# Substitutions in a nanobody against a GIY-YIG domain protein

The target is a GIY-YIG domain-containing protein from Nitrososphaerota.

Target sequence: MELLDDKMRVWLESAKFVKPNPGVYVLYNRSKHPIYIGETSNLEETFTKYVDTDFEDNECMKKTQYYQRVFEDNPKELQLQLIEQFRNETNELPSCNSEIKVETR

Starting nanobody, numbered sequentially along the chain: QVQLQESGGGLVQAGGSLRLSCAASGQTFSTYYMGWFRQAPGKEREFVALISSSGDIAYYADSVQGRFTISRDNAETTVYLQMNSLKPEDTAVYYCAASKLIYRILRGRPDYWGQGTQVTVSS

Modelled complex:
């Protein structure tokens, strides 16, 4: 299941080169299943922190193998739309979002 | 590939009703979110309604909430727009839209568009 209209990218190859734009990202495990939907005002800052700190030692997010991202001036609204689609199709939040308390409708 | 064909447009008096249909052909209709958009002369195409792939969840523009109902029949590969309490400002070409990604429809950039059907509401 891909949640964004973007190329599926390999985390270890390209995550550190993302531009410092606001946007939304989806992290995927080895099976290309979505595990986290995030938003940020600065993709470069967020991804650099994840790379440098190994996801702040979060065991769920460490399973990341692939990602997608899009630039978006209203990233919170887009994040919620992606979570809505994931819930429509799976009846669950992504596994790593439940640890970060994404309160939804 | 998916091809979309709208029908059911026409001329109606204010306060009246119309039901639009959008027949889909091609692969896996049941995996697509379906939407309706409209475009009045000289204006940008605007979102009207969206329905989830299962048909369980629908979203509406504020201007049509409570008056329009989107539905789908996955066995007949068709999506509908029931339009009640029509107003002259509802006059537009109505377009069917499809995407596997909900946000592409909500942002007016679906993967597929229909050819449109004219709806004219006289005062």
């Amino acid at each position: 299941m891909e949640l964004l209209d973007d190329k599926m990218r390999v985390w270890l190859e390209s995550a550190k080169f993302v531009k410092p734009n606001p946007g939304v990202y989806v992290l995927y495990n080895r099976s290309k299943h979505p595990i986290y939907i995030g938003e940020t005002s600065n993709l470069e800052e967020t991804f650099t922190k994840y790379v440098d700190t190994d996801f702040e030692d979060n065991e769920c997010m460490k399973k990341t193998q692939y990602y997608q991202r899009v630039f978006e001036d209203n990233p919170k609204e887009l994040q919620l739309q992606l979570i809505e689609q994931f819930r429509n199709e799976t009846n669950e939040l992504p596994s790593c979002n439940s640890e970060i308390k994404v309160e939804t409708r | 590939q998916v091809q979309l064909q709208e029908s059911g447009g026409g001329l109606v008096q204010a306060g009246g009703s119309l039901r639009l249909s959008c027949a889909a052909s091609g692969q896996t209709f049941s995996t697509y979110y379906m939407g309706w958009f409209r475009q009045a002369p000289g204006k940008e195409r605007e979102f009207v309604a969206l329905i989830s792939s299962s048909g369980d969840i629908a979203y509406y523009a504020d201007s049509v909430q409570g008056r329009f109902t989107i539905s789908r029949d996955n066995a007949e590969t068709t999506v509908y727009l029931q339009m009640n309490s029509l107003k002259p400002e509802d006059t537009a070409v109505y377009y069917c839209a499809a995407s596997k990604l909900i946000y592409r429809i909500l942002r007016g950039r679906p993967d597929y568009w229909g050819q449109g059907t004219q709806v004219t509401v006289s005062s």

All structures and changes in binding described here are computed, and none was confirmed by measurement.

## Y59H and L101D

The binder's Tyr59, in CDR2, hydrogen-bonds to and rests against target Glu84, while its Leu101, in CDR3, packs against target Leu3, Leu4 and Asp5. Is the nanobody predicted to bind worse after Y59H and L101D?

Yes, far worse, with no reliable pose, so the starting design remains the running best. Aspartate may be repelled by Asp5, but either substitution could be responsible.

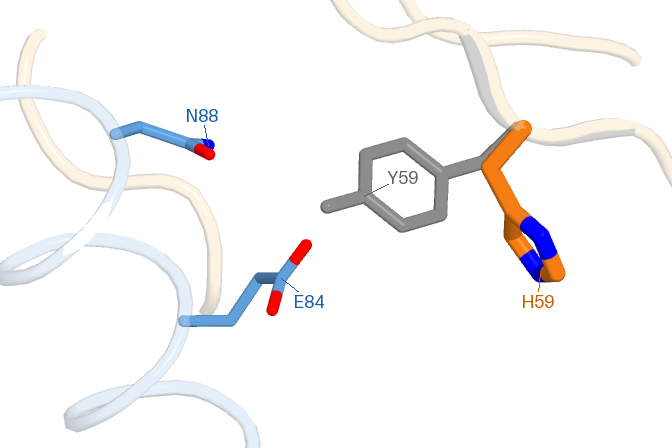
Y59H overlaid on the earlier pose near target Glu84 and Asn88, with the old side chain gray, the new one orange and target residues blue. Dashes in these pictures mark polar contacts in a single prediction; a bond that most other predictions lack is treated as absent in the text.

## R107K

In CDR3, Arg107 forms a salt bridge with target Glu72. Does R107K damage predicted binding?

It does, severely, and the complex becomes uncertain. Lysine keeps the positive charge, so the contacts do not explain the loss.

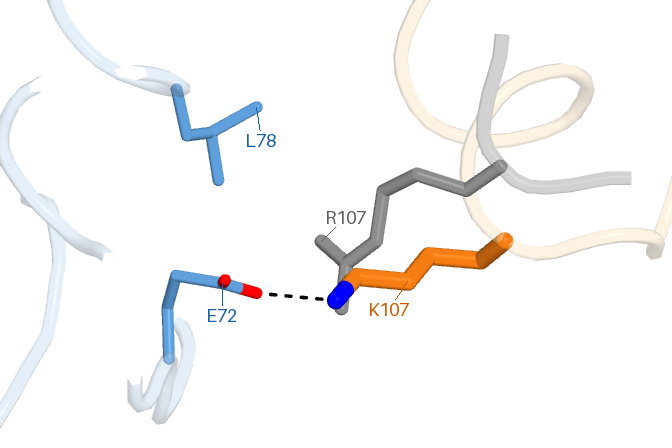
R107K with target Glu72 and Leu78.

## Y33H and I102S

Tyr33 in CDR1 and Ile102 in CDR3 both lean on the target's helical Gln85, which also hydrogen-bonds to Ile102's backbone. Would the Y33H, I102S variant be expected to outcompete the running best?

No, it would plausibly lose badly. No convincing pose emerges. Both replacements are smaller and more polar, perhaps leaving Gln85 poorly covered, though their effects cannot be separated.

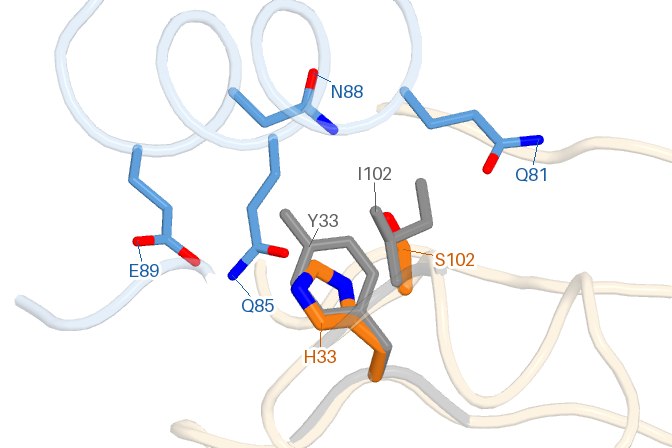
Y33H and I102S overlaid on the earlier pose, with target Gln81, Gln85, Asn88 and Glu89.

## Y103N

CDR3's Tyr103 packs against target Leu4, Leu78 and Leu82 and hydrogen-bonds to the backbone of Asp5. Is the Y103N variant modelled as a tighter or a looser binder?

Much looser, without a dependable pose. Small, polar asparagine probably cannot fill this leucine-lined patch as an aromatic ring does.

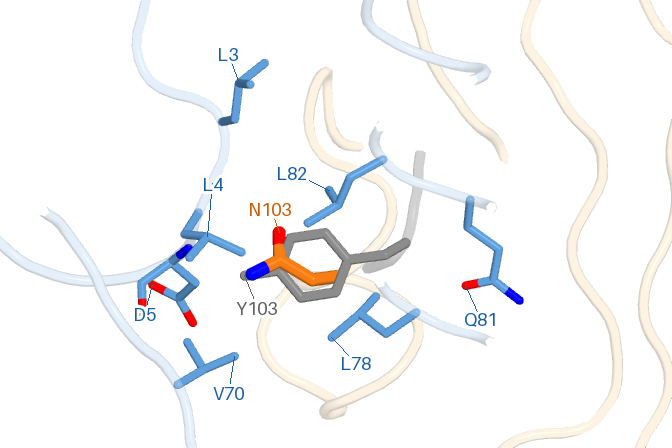
Y103N with target Leu4, Asp5, Leu78 and Leu82.

## I102D

The binder's Ile102 touches target Gln85 through both packing and a backbone hydrogen bond. Is the I102D variant predicted to be a stronger binder?

No, far weaker, and its placement is unclear. Aspartate likely sacrifices nonpolar packing while bringing negative charge close to target Glu84.

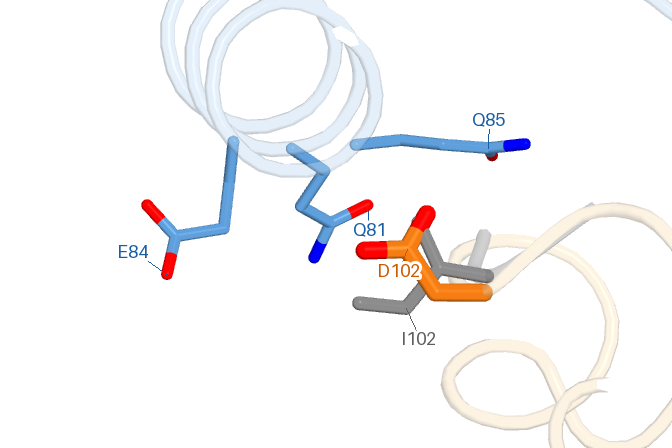
I102D overlaid on the earlier pose, with target Gln81, Glu84 and Gln85.

## L101S

The binder's Leu101 lies against the target's N-terminal loop, from Leu3 to Asp5. What happens to predicted binding with L101S?

It gets much weaker, leaving no trustworthy pose. Serine probably offers too little hydrophobic surface to the loop's leucines.

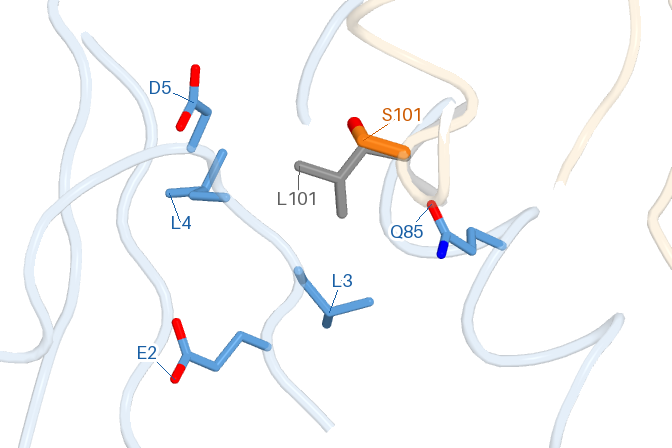
L101S overlaid on the earlier pose, with target Leu3, Leu4 and Asp5.

## I57P and L101N

Ile57 in CDR2 only grazes target Glu84 and Asn88, while the binder's Leu101 covers the N-terminal loop. Is binding expected to be worse after I57P and L101N?

Yes, far worse, and no clear pose is found. Polar asparagine may share serine's shortcoming, but proline could also distort CDR2.

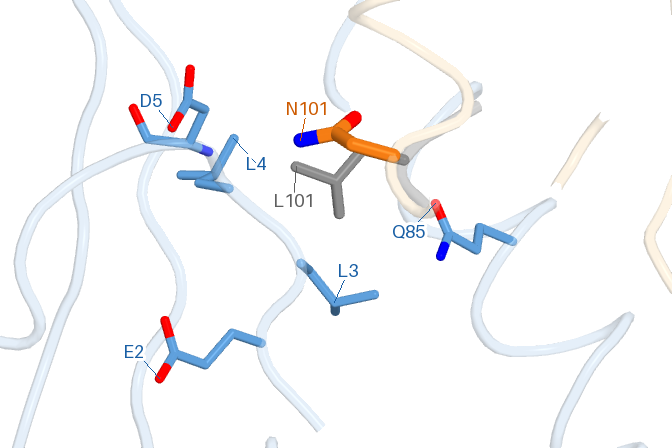
L101N overlaid on the earlier pose, with target Leu3, Leu4 and Asp5.

## L101K and I102Y

These CDR3 neighbours bridge two parts of the target, Leu101 meeting the N-terminal loop and Ile102 meeting Gln85. Do L101K and I102Y harm computed binding?

They do, heavily, and the binder has no settled position. Lysine may suit the target's leucines poorly, or tyrosine may crowd the helix.

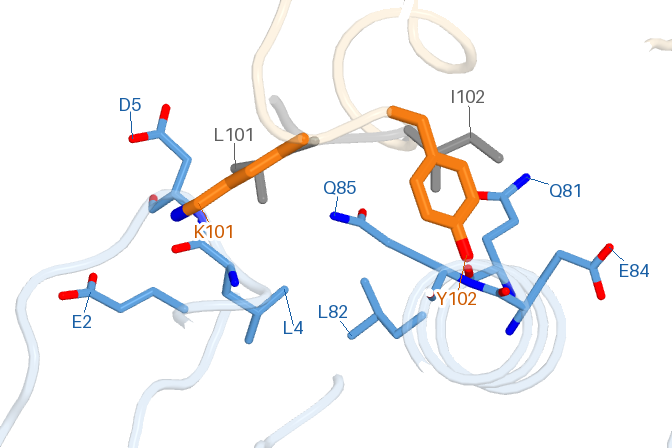
L101K and I102Y overlaid on the earlier pose, with target Leu4, Asp5, Gln81 and Gln85.

## Y33N

The binder's Tyr33 rests on target Gln85. Would the Y33N variant be predicted to outcompete the running best?

No, it would plausibly lose by a wide margin, and its pose is unreliable. Asparagine can hydrogen-bond but probably lacks tyrosine's reach and packing surface.

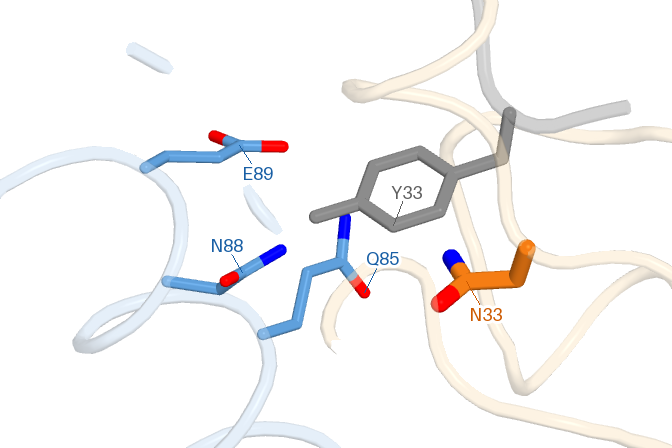
Y33N with target Gln85, Asn88 and Glu89.

## Y33R

Target Glu89 lies near the spot where the binder's Tyr33 meets Gln85. Does Y33R make for a tighter or a looser binder in the model?

A much looser one, with no credible pose. A positive charge near Glu89 apparently cannot replace the fit of tyrosine's rigid side chain.

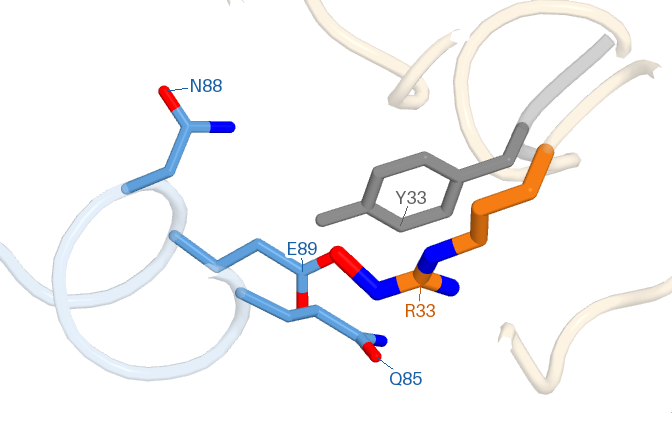
Y33R with target Gln85, Asn88 and Glu89.

## Y59K

The binder's Tyr59 packs against and hydrogen-bonds to target Glu84. Is the Y59K variant expected to bind more strongly?

Yes, and it becomes the running best. Lys59 keeps the packing and forms a salt bridge with Glu84, which the binder's Ile102 now touches too. Pairing opposite charges likely serves this glutamate better than a neutral hydrogen bond.

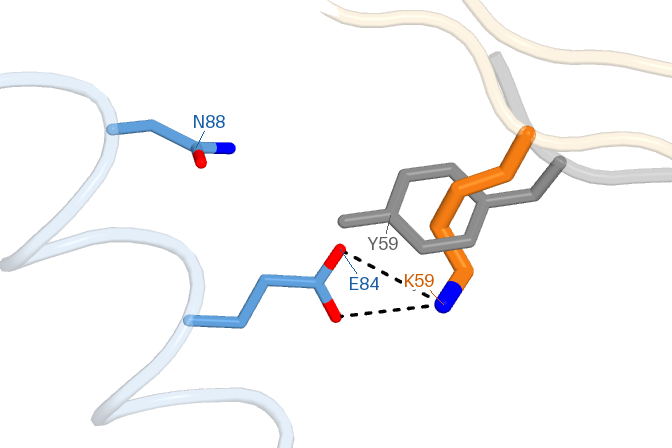
Y59K with target Glu84 and Asn88.

## I102M

The binder's Ile102 now packs against target Glu84 and Gln85, keeping its backbone hydrogen bond to Gln85. What does I102M do to predicted binding?

It improves it, and the substitution is carried forward. Met102 retains those contacts and reaches target Gln81. Elsewhere in the binder, Arg104 gains packing against target Asp5, while Lys59 keeps only its salt bridge to Glu84. A longer, unbranched nonpolar chain probably follows the helix surface better.

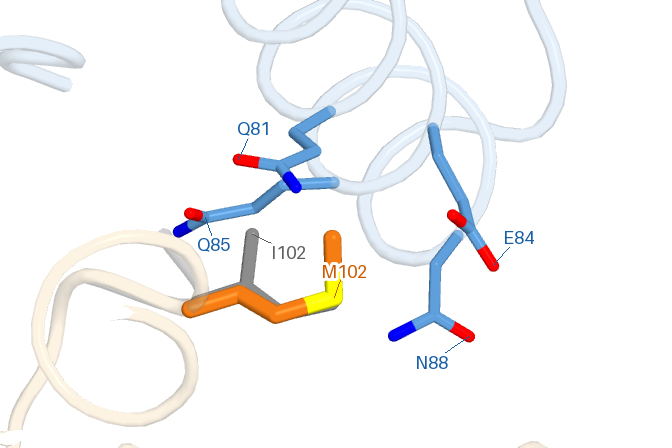
I102M with target Gln81, Glu84 and Gln85.

## M102V and L106I

Met102 spans target Gln81, Glu84 and Gln85, and its CDR3 neighbour Leu106 also touches Gln81. Is the nanobody modelled as a worse binder after M102V and L106I?

Yes, much worse, with no secure pose. Valine shortens the reach, and both replacements branch next to the backbone, which may disturb the loop. Neither can be singled out.

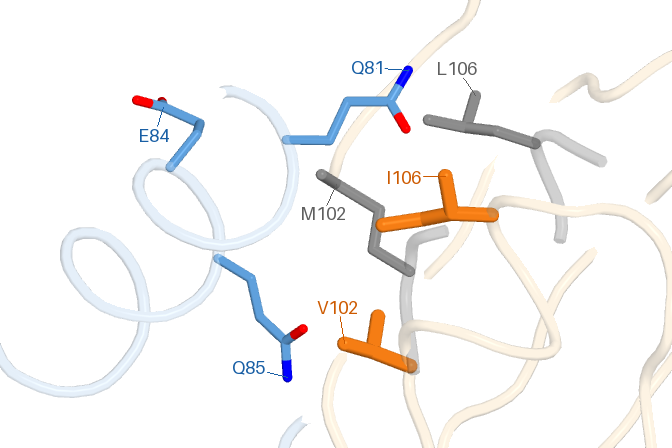
M102V and L106I with target Gln81, Glu84 and Gln85.

## I57L and R107K

In the running best, Ile57 packs against target Asn88, while Arg107 pairs with target Glu72 and touches Leu78. Do I57L and R107K damage predicted binding?

They don't; it improves, and both are kept. Leu57 touches Glu84 as well as Asn88, and Lys107 holds the salt bridge but leaves Leu78. Leucine's added packing may help, yet R107K fared badly alone in the starting design, so its effect may depend on the other substitutions and the credit is uncertain.

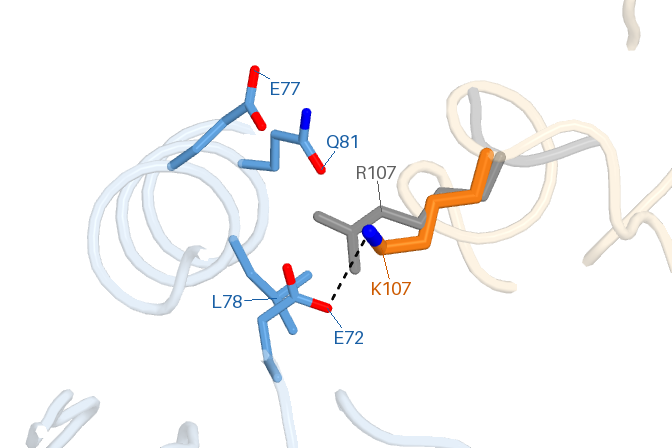
R107K with target Glu72 and Leu78.

## Y33F

The binder's Tyr33 now hydrogen-bonds to target Asn88 and Glu89 besides resting on Gln85. Would the Y33F variant be expected to outcompete the running best?

No, it would plausibly fall far behind. Phe33 packs against Gln85 and Glu89 but loses the hydrogen bonds. Contacts shift elsewhere: the binder's Tyr103 gains target Asp5 and Val70, while its Lys100 loses a backbone hydrogen bond to Gln85 and its Leu101 leaves Leu4. The tyrosine hydroxyl seems to anchor the arrangement.

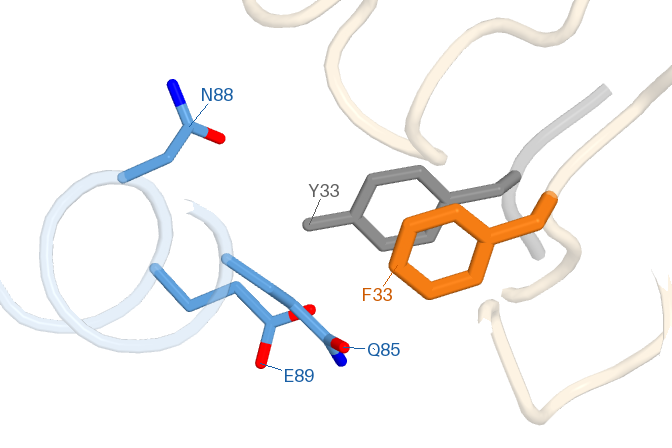
Y33F with target Gln85, Asn88 and Glu89.

## S54V and Y103W

Ser54 in CDR2 just brushes target Asn88, while Tyr103 sits among the target's leucines and hydrogen-bonds to Asp5's backbone. With S54V and Y103W, is predicted binding tighter or looser?

Looser, so neither is kept. Val54 makes no lasting target contact. Trp103 keeps the leucine packing, adds Asp5 and Gln81, and moves its hydrogen bond to Leu3's backbone, while the binder's Tyr33 loses its bond to Asn88. The larger ring may nudge the binder out of place, although valine could also contribute.

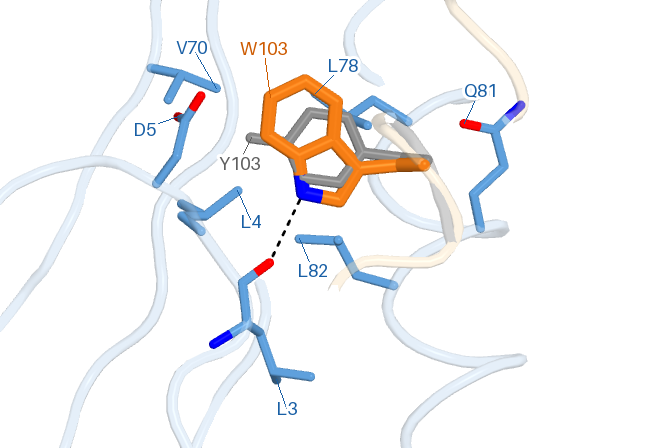
Y103W with target Leu3, Leu4, Asp5, Leu78, Gln81 and Leu82.

## L106E

The binder's Leu106 packs against target Gln81. Is the L106E variant a stronger binder by prediction?

No, far weaker, and it is discarded. Glu106 still touches Gln81, so the contacts alone don't explain the drop. Negative charge may be costly against this acidic target surface.

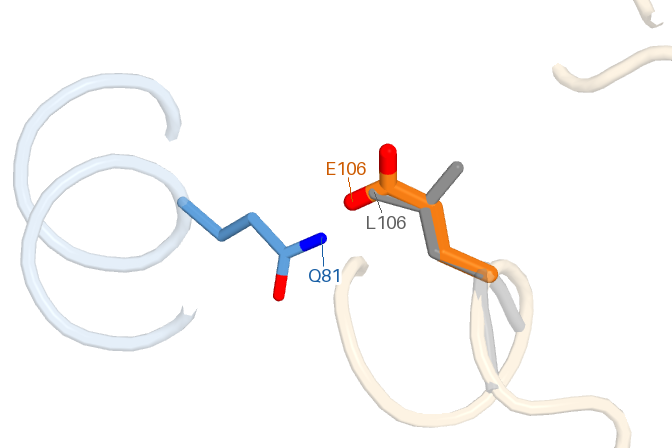
L106E with target Gln81.

## What this target wants

The overall best design carries I57L, Y59K, I102M and R107K. It is predicted to bind far better than the starting nanobody, with a confidently modelled interface.

Its sequence: QVQLQESGGGLVQAGGSLRLSCAASGQTFSTYYMGWFRQAPGKEREFVALISSSGDLAKYADSVQGRFTISRDNAETTVYLQMNSLKPEDTAVYYCAASKLMYRILKGRPDYWGQGTQVTVSS

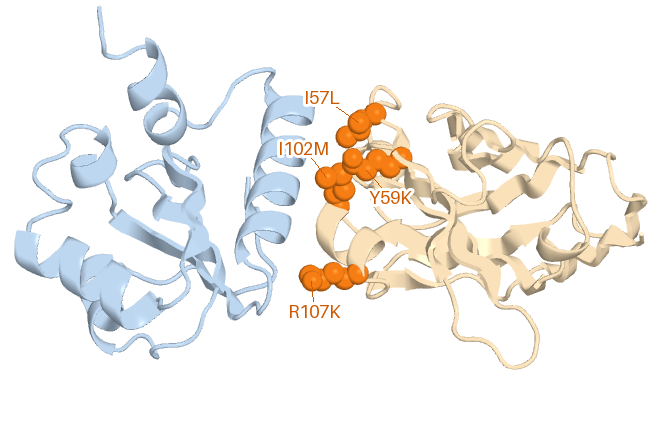
The whole final complex, with the target pale blue, the binder pale orange and side chains that differ from the start as orange spheres.

The predictions favor a nonpolar and aromatic core in the binder's CDR3: Leu101 on the target's N-terminal loop, Met102 along Gln81, Glu84 and Gln85, Tyr103 among Leu4, Leu78 and Leu82, and Leu106 against Gln81. The backbones of binder residues 100 and 102 hydrogen-bond to Gln85. In CDR1, they favor Tyr33, with both its ring and its hydroxyl, and in CDR2 the best design sets Leu57 against target Glu84 and Asn88.

Around this core, the predictions favor positive side chains facing target acids: Lys59 with Glu84, Arg104 with Asp5 and, with less certainty about lysine versus arginine, Lys107 with Glu72. They disfavor replacing Tyr33, small polar residues at binder positions 101 and 103, and negative charge at 102 or 106.